# Minibinder design against a Haemophilus pentapeptide repeat protein

The surface this binder covers lies toward the C-terminal end of the target, a pentapeptide repeat-containing protein from Haemophilus. It consists of a short strand and nearby loops, where asparagines mingle with hydrophobic residues. The target sequence shown may be one domain of the protein.

Target sequence: MYIAIKDETLNEILEQHEIWVRSNKEQGKQAKFSGYTLANKIISNKDLLEASFYGAALVNTTFENTRLENTDFKDTKAIDANFYNCNLTNSNFSLADLTNANFHNSNILNAKF

Starting binder, 63 residues: SQLDSIRDMVKSVGLPVDEELLSQLQDPEKFDIGFFRDEETGLQQTIEVTDAEGKTVTFTRKN

Predicted starting complex, target first:
């Protein structure tokens, strides 16, 4: 069972993660979406280095022009998810459901599935 | 390598890993990858991979 993420909560998590990345992990907080569904959300032009979507639902979620290096997608329900022009280097999709997912113009170097 | 990641992807969805098809792809920085399923069964039927030079290979479930 998933909790539908409110836009306010999503934006707060993304803002804290950006601070976390920019401060070399000394301030802010790593994004963790476990237990949430981000169904039909569009996440664009974000730096999500080492974010965690472990166990999240990403049904018809779109990531555009987003840095997703070393991101944890383990055990995600990513049906119909779209990754447009993303850096997914070293990301981990183990046990993810990628039915109808798309990785248009994305870098998947060393990604795990 | 990107090819290793593609091999892992094909295997993880239960499609046959056809090494001859993999060998046709250049190992570029990026690939276009689409997953397609049979709506009646819900199973992945096809993965299409296109390299940066426009070469496309298709991994398909063998009945």
């Amino acid at each position: 069972m998933y909790i539908a993420i409110k836009d306010e909560t999503l934006n707060e998590i993304l803002e804290q993660h950006e601070i976390w990345v920019r401060s070399n992990k000394e301030q802010g907080k790593q994004a963790k979406f476990s237990g949430y569904t981000l169904a039909n959300k569009i996440i664009s032009n974000k730096d999500l280095l080492e974010a965690s979507f472990y166990g999240a639902a990403l049904v018809n979620t779109t990531f555009e022009n987003t840095r997703l290096e070393n991101t944890d997608f383990k055990d995600t329900k990513a049906i119909d998810a779209n990754f447009y022009n993303c850096n997914l280097t070293n990301s981990n999709f183990s046990l993810a459901d990628l039915t109808n997912a798309n990785f248009h113009n994305s870098n998947i170097l060393n990604a795990k599935f | 390598s990107q090819l290793d990641s593609i091999r892992d992807m094909v295997k993880s969805v239960g499609l046959p890993v056809d090494e001859e098809l993999l060998s046709q792809l250049q190992d570029p920085e990026k690939f276009d990858i689409g997953f397609f399923r049979d709506e009646e069964t819900g199973l992945q039927q096809t993965i299409e991979v296109t390299d940066a030079e426009g070469k496309t290979v298709t991994f398909t479930r063998k009945n």

All structures and binding outcomes here come from computation, and none has been measured. Each variant is built on, and compared with, the best design so far, called the parent sequence. Mutations are always in the binder.

1. G34H adds a side chain in the binder's first strand. The starting design has no reliable placement on the target, so the glycine has no contacts to describe. Per the model, G34H probably boosts affinity. H34 hydrogen bonds to the backbone of target A101 and to N102, which it also rests against. Histidine plausibly anchors the strand on this polar patch, and replacing flexible glycine may steady the strand too. This variant becomes the parent sequence.

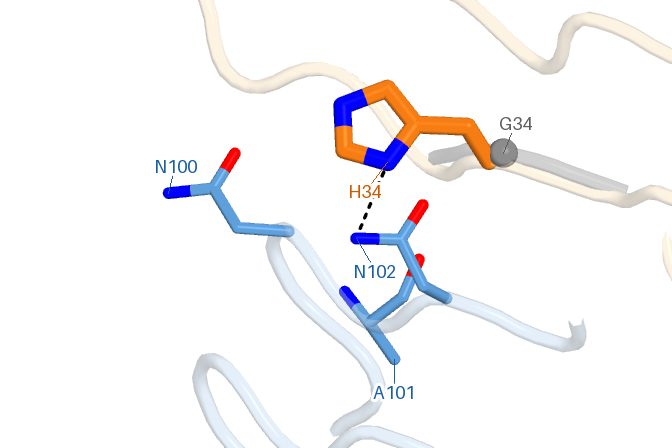
G34H beside target N100, A101 and N102, with the old side chain gray, the new one orange and target residues blue. These views use one predicted model apiece and draw its polar contacts as dashes; only those that persist from model to model count as bonds in the text.

2. Q2L changes the first helix and F36T the first strand. Q2 hydrogen bonds to target N107 and the backbone of I108 and L109, and lies against the latter two, while F36 only grazes N100. The variant is predicted to bind less tightly than the parent sequence, and its position on the target becomes uncertain. Leucine cannot make glutamine's hydrogen bonds and threonine removes an aromatic ring, so either could be responsible.

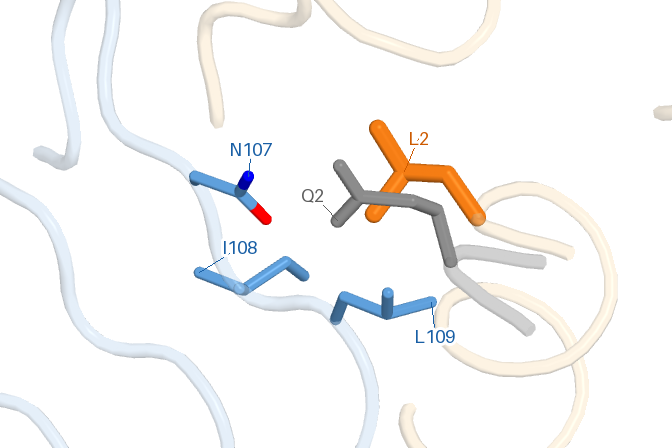
Q2L near target N107, I108 and L109.

3. Q2L is now paired with K30S. Q2 holds target N107 to L109 as before, and the loop residue K30 lies along N105, S106 and N107. As a result of these mutations, predicted affinity decreases. L2 keeps only nonpolar contact with I108 and L109, and S30 hydrogen bonds to N105 but no longer reaches N107. Binder E29 gains a backbone hydrogen bond to N107, while F31 loses its backbone pairing with N105. The new bonds apparently do not repay the losses.

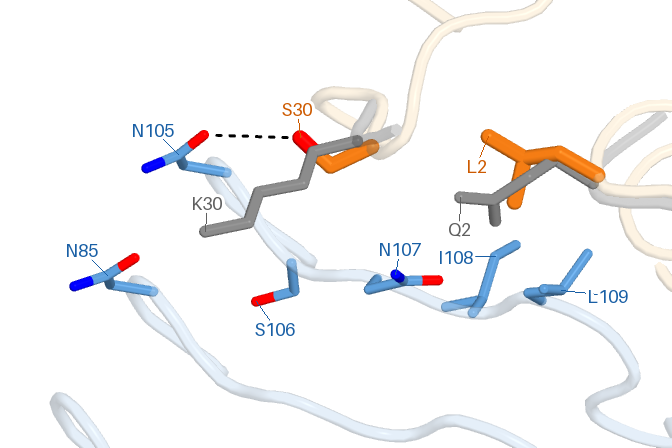
Q2L and K30S with target N85 and N105 to L109.

4. I6W enlarges a first-helix residue that just brushes target I108. The modelled interface after I6W is plausibly much less stable, and no dependable binding arrangement emerges. Tryptophan may be too large for the space between the helix, the rest of the binder and the target. A light contact need not mean there is room to fill.

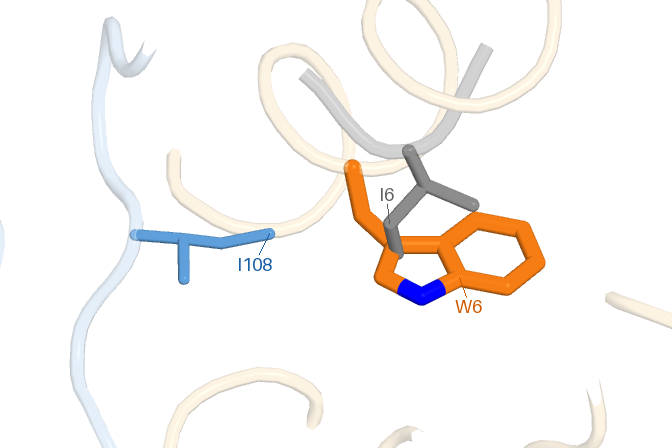
I6W next to target I108.

5. M9F, F31H, F35T and R37H come together. M9 rests on target F113, and F31 pairs its backbone with N105 and S106. F35 pairs with the backbone of N100 and A101 and lies against both, as well as L98 and F103. R37 leans on T99, and its backbone hydrogen bonds to N100. Put simply, the model expects this binder to stick much less tightly, and cannot place it reliably. Losing the broad F35 contact is one likely cause, though the mutations cannot be separated.

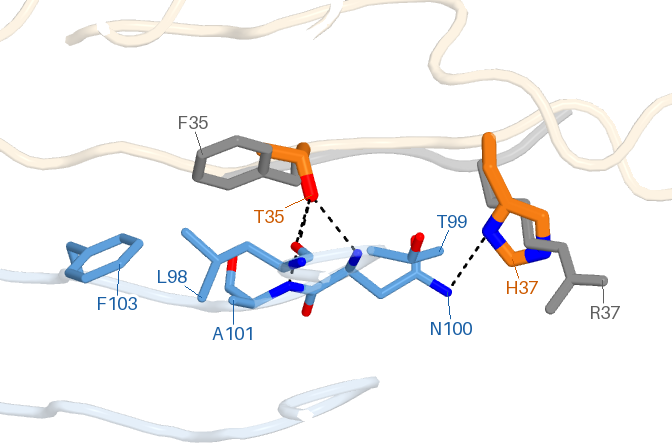
F35T and R37H facing target L98 to A101 and F103.

6. This variant combines Q2F, M9L, D32K and Q44I. Q2 bonds to target N107 to L109, M9 contacts F113, and Q44 skims T99. D32 hydrogen bonds to H104, which it lies against, and to the N105 backbone. Per the model, the set probably lowers affinity sharply, leaving the complex ill-defined. Reversing the charge beside H104 and putting a ring at position 2 are both possible causes.

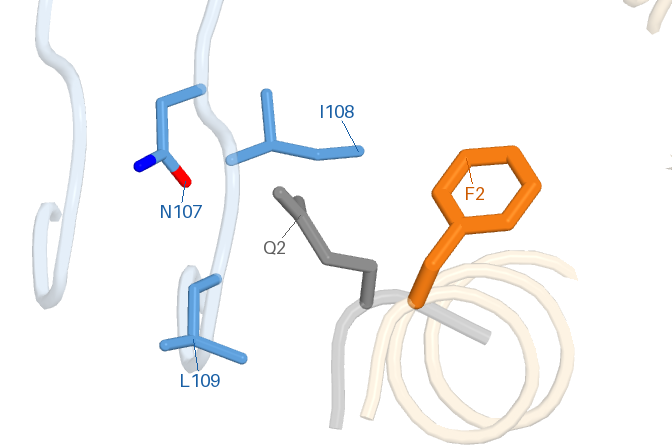
Q2F beside target N107, I108 and L109.

7. Q2L is tried with I33L. Besides the Q2 contacts already described, this involves a strand residue that pairs its backbone with target F103 and nestles against F103 and I108. The complex is expected to be less tight than that of the parent sequence, and has no settled geometry. Isoleucine's branching favors strands more than leucine's does, which may matter here. However, Q2L is common to all three variants of this kind, so I33L cannot be singled out.

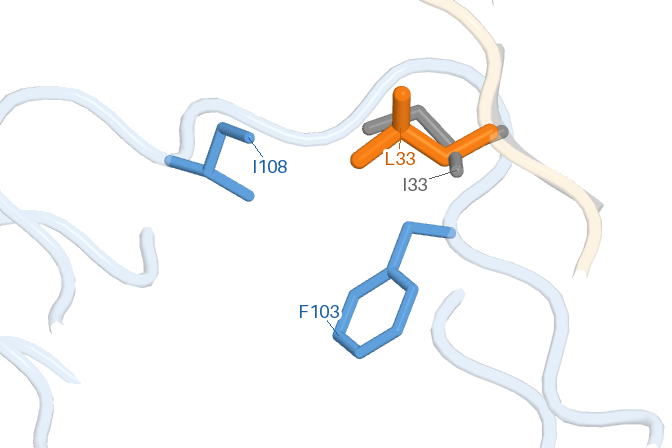
I33L near target F103 and I108.

8. Q2S and D32S shorten the residues that bond to target N107 to L109 and to H104 and N105, respectively. As a result, computed affinity increases. S2 only grazes I108 and L109, and S32 keeps the hydrogen bond to the N105 backbone while giving up H104. Meanwhile, the binder's S1 backbone bonds to target N110, and I6 settles against I108. The Q2 hydrogen bonds are thus dispensable, and a small residue may let the helix seat better than leucine or phenylalanine does. Both mutations enter the parent sequence, with their separate effects unknown.

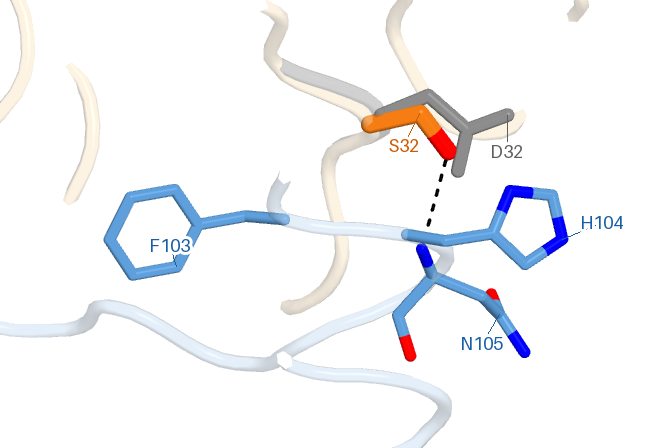
D32S beside target F103, H104 and N105.

9. M9F is combined with F35H. M9 touches target F113, while F35 spans L98, N100, A101 and F103 and pairs with the target backbone. The predicted interface is plausibly far less stable, with no trustworthy placement of the binder. Histidine keeps a ring but is smaller and more polar, probably a poor match for L98 and F103. M9F is also present, so the cause remains uncertain.

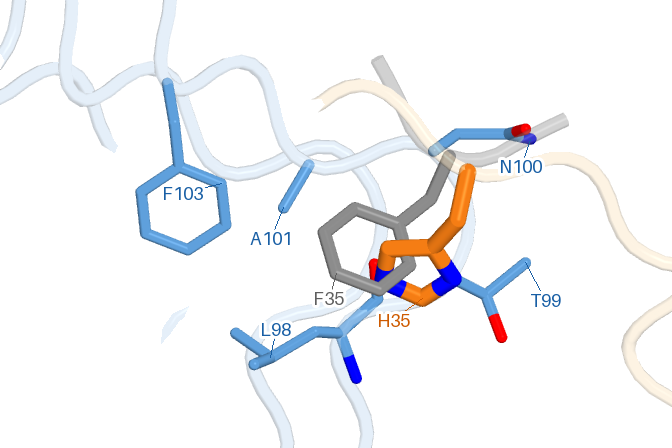
F35H facing target L98 to A101 and F103.

10. F31H and F35L replace two phenylalanines. F31 pairs its backbone with target N105 and S106, and F35 pairs with N100 and A101 while covering the patch from L98 to F103. Put simply, the binder is predicted to stick less tightly. The backbone pairing survives, but L35 rests only on A101 and F103, losing L98 and N100. Binder M9 gains contact with F103, while I6 loses I108. Leucine seems to preserve the arrangement better than polar replacements do, yet covers less surface than phenylalanine. F31H may also contribute.

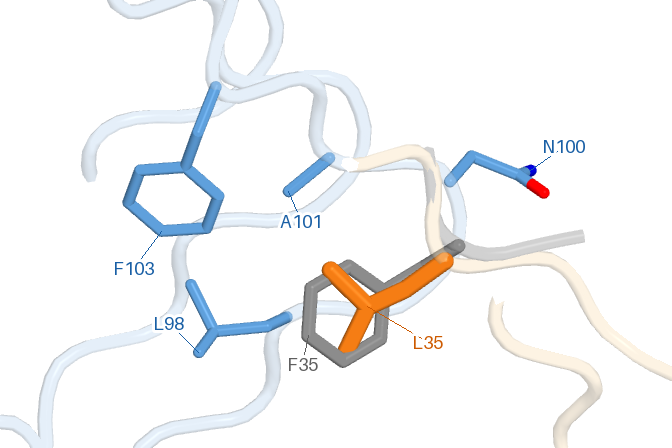
F35L with target L98, N100, A101 and F103.

11. E29I and K30L make two charged loop residues hydrophobic. In the current parent sequence, E29 hydrogen bonds to target N107, and K30 hydrogen bonds to N85 while lying along N105 to N107. Per the model, the pair probably lowers affinity greatly. I29 touches N107 and L30 still covers N105 to N107, but both hydrogen bonds disappear. Covering polar target groups without offering them partners is a likely cost.

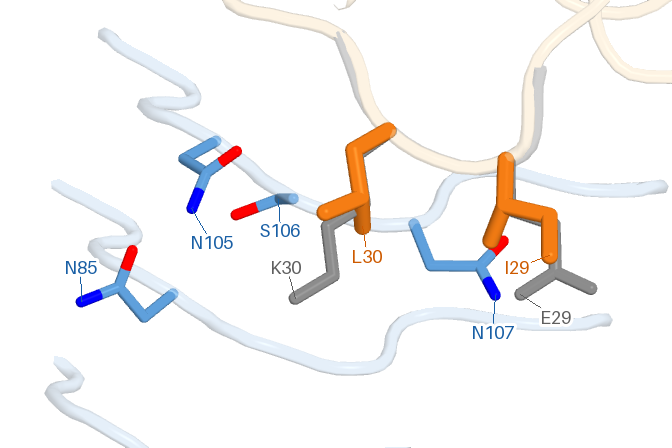
K30L and E29I near target N85 and N105 to N107.

12. M9F comes with Q24E, P28S and E29A. M9 rests on target F113 and E29 bonds to N107, whereas Q24 in the second helix and P28 in a loop have no lasting target contact. The modelled complex binds far more tightly than that of the parent sequence. F9 reaches L98 and F103 as well as F113, A29 lightly brushes S106 to I108, and E24 and S28 still make no lasting contact. Binder R37 gains a salt bridge with D97, and F35 and E39 gain contact with T99. Contacts of S5 with I108, K30 with N107 and F35 with N100 lapse.

F9 plausibly ties together a hydrophobic cluster, although no variant isolates it. Its earlier setbacks both came with F35 replaced. The loss of the E29 bond is tolerated here, which casts more suspicion on K30L or the bulk of I29 in variant 11. All four mutations are carried forward.

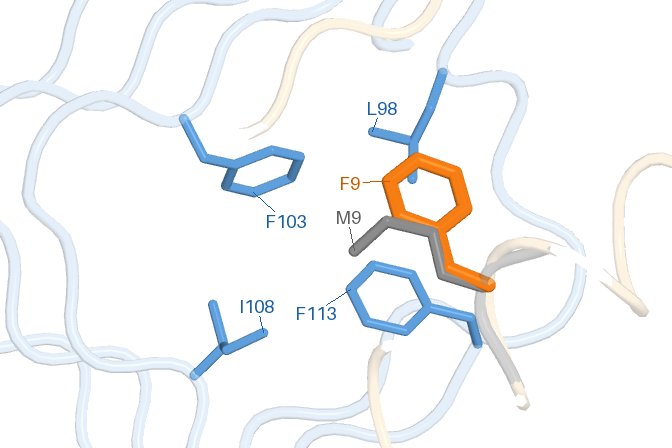
M9F among target L98, F103, I108 and F113.

13. The mutations are S1L, F9M, S32Y and F36V. The S1 backbone bonds to target N110, F9 contacts L98, F103 and F113, S32 bonds to the N105 backbone, and F36 skims N100. As a result of this set, predicted affinity decreases steeply and the binder's placement becomes unreliable. Restoring methionine probably thins the hydrophobic cluster, and tyrosine may crowd position 32, but the other mutations could matter as well.

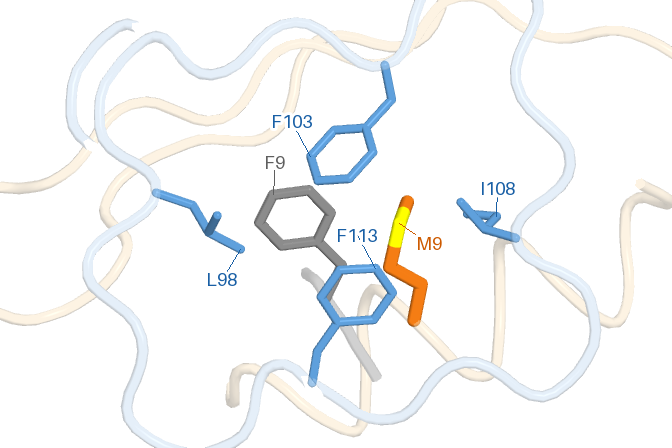
F9M with target L98, F103, I108 and F113.

14. S5V, A29Y, I33W and R37S are made together. S5 hydrogen bonds to the backbone of target I108, N110 and A111, and A29 grazes S106 to I108. I33 pairs with and rests on F103, while R37 engages D97, T99 and N100. The computed interface is plausibly much less stable, and no clear complex forms. Valine lacks serine's hydroxyl, S37 cannot form a salt bridge, and the two large rings may not fit.

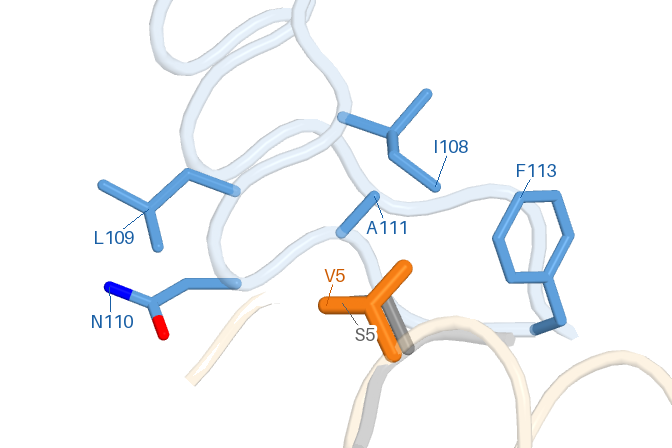
S5V, overlaid on the parent's pose, near target I108 to A111 and F113.

15. This variant carries S12D, H34P, F35S and E39A. S12 touches target F113, H34 bonds to A101 and N102, and F35 lies on L98 and T99 while pairing with N100 and A101. E39 contacts T99 and bonds to N100, but sits near the like-charged D80. Put simply, the binder is expected to stick far less tightly, and its position is unresolved. Proline probably distorts the paired strand and serine strips away the F35 ring, masking any relief from removing the E39 charge.

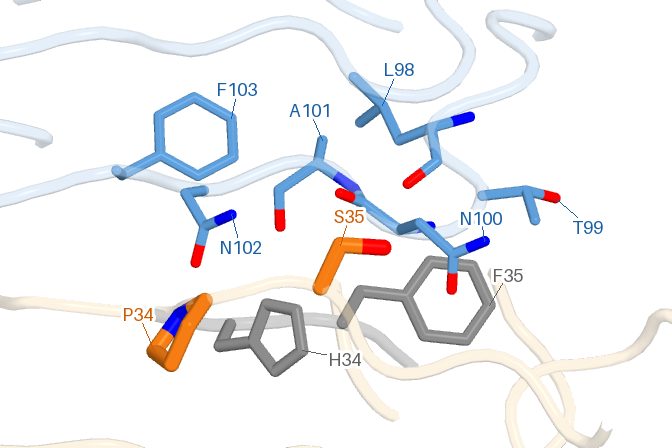
F35S and H34P, overlaid on the parent's pose, facing target L98 to F103.

16. F36K alters a strand residue that has only glancing contact with target N100. Per the model, F36K probably lowers affinity substantially. K36 grazes N100 in the same way, so the local contact does not explain the result. Elsewhere, binder K30 regains N107, but the R37 salt bridge with D97, the S1 bond to N110 and the S5 packing against A111 are lost. F36 may support the binder's own fold, which would also fit the outcomes of the variants carrying F36T and F36V.

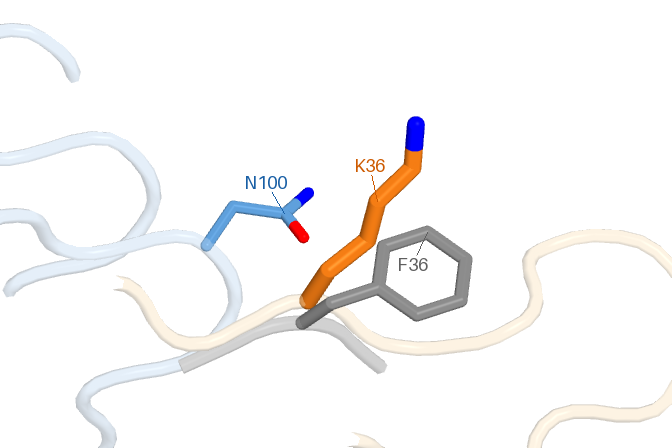
F36K next to target N100.

The best design overall is variant 12, which carries Q2S, M9F, Q24E, P28S, E29A, D32S and G34H. It is predicted to bind far better than the starting design, and its interface is modelled with confidence.

Final sequence: SSLDSIRDFVKSVGLPVDEELLSELQDSAKFSIHFFRDEETGLQQTIEVTDAEGKTVTFTRKN

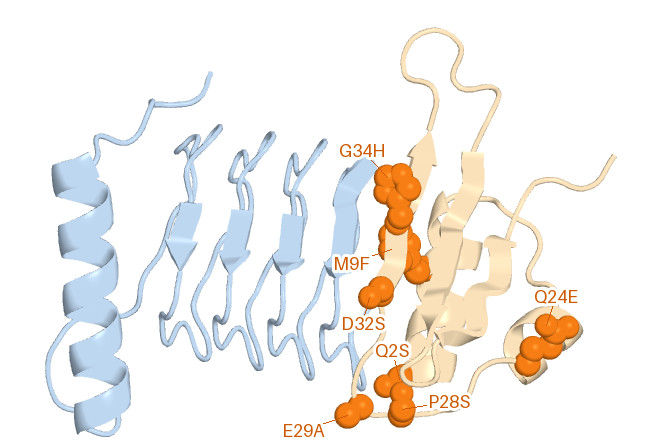
The whole final complex, with the target pale blue, the binder pale orange and side chains that differ from the start as orange spheres.

The predictions favor a binder that pairs its backbone, through positions 31, 33 and 35, with the target between N100 and S106, and lays a helix over the target's C-terminal residues. Phenylalanines at binder positions 9 and 35, with isoleucines at 6 and 33, cover the hydrophobic group of target L98, F103, I108 and F113. Around them, the models favor polar partners: histidine at 34 for N102, lysine at 30 for N85, arginine at 37 for D97, and S5 and D8 for exposed target backbone. Small residues suit positions 2, 29 and 32, and phenylalanine is best kept at 36 despite its slight contact.

The clearest things to avoid, each tested alone, are tryptophan at 6 and lysine at 36. Combined mutations also argue against smaller or polar residues at 35, proline in the paired strand, leucine at 2, and hydrophobic replacements at 29 and 30.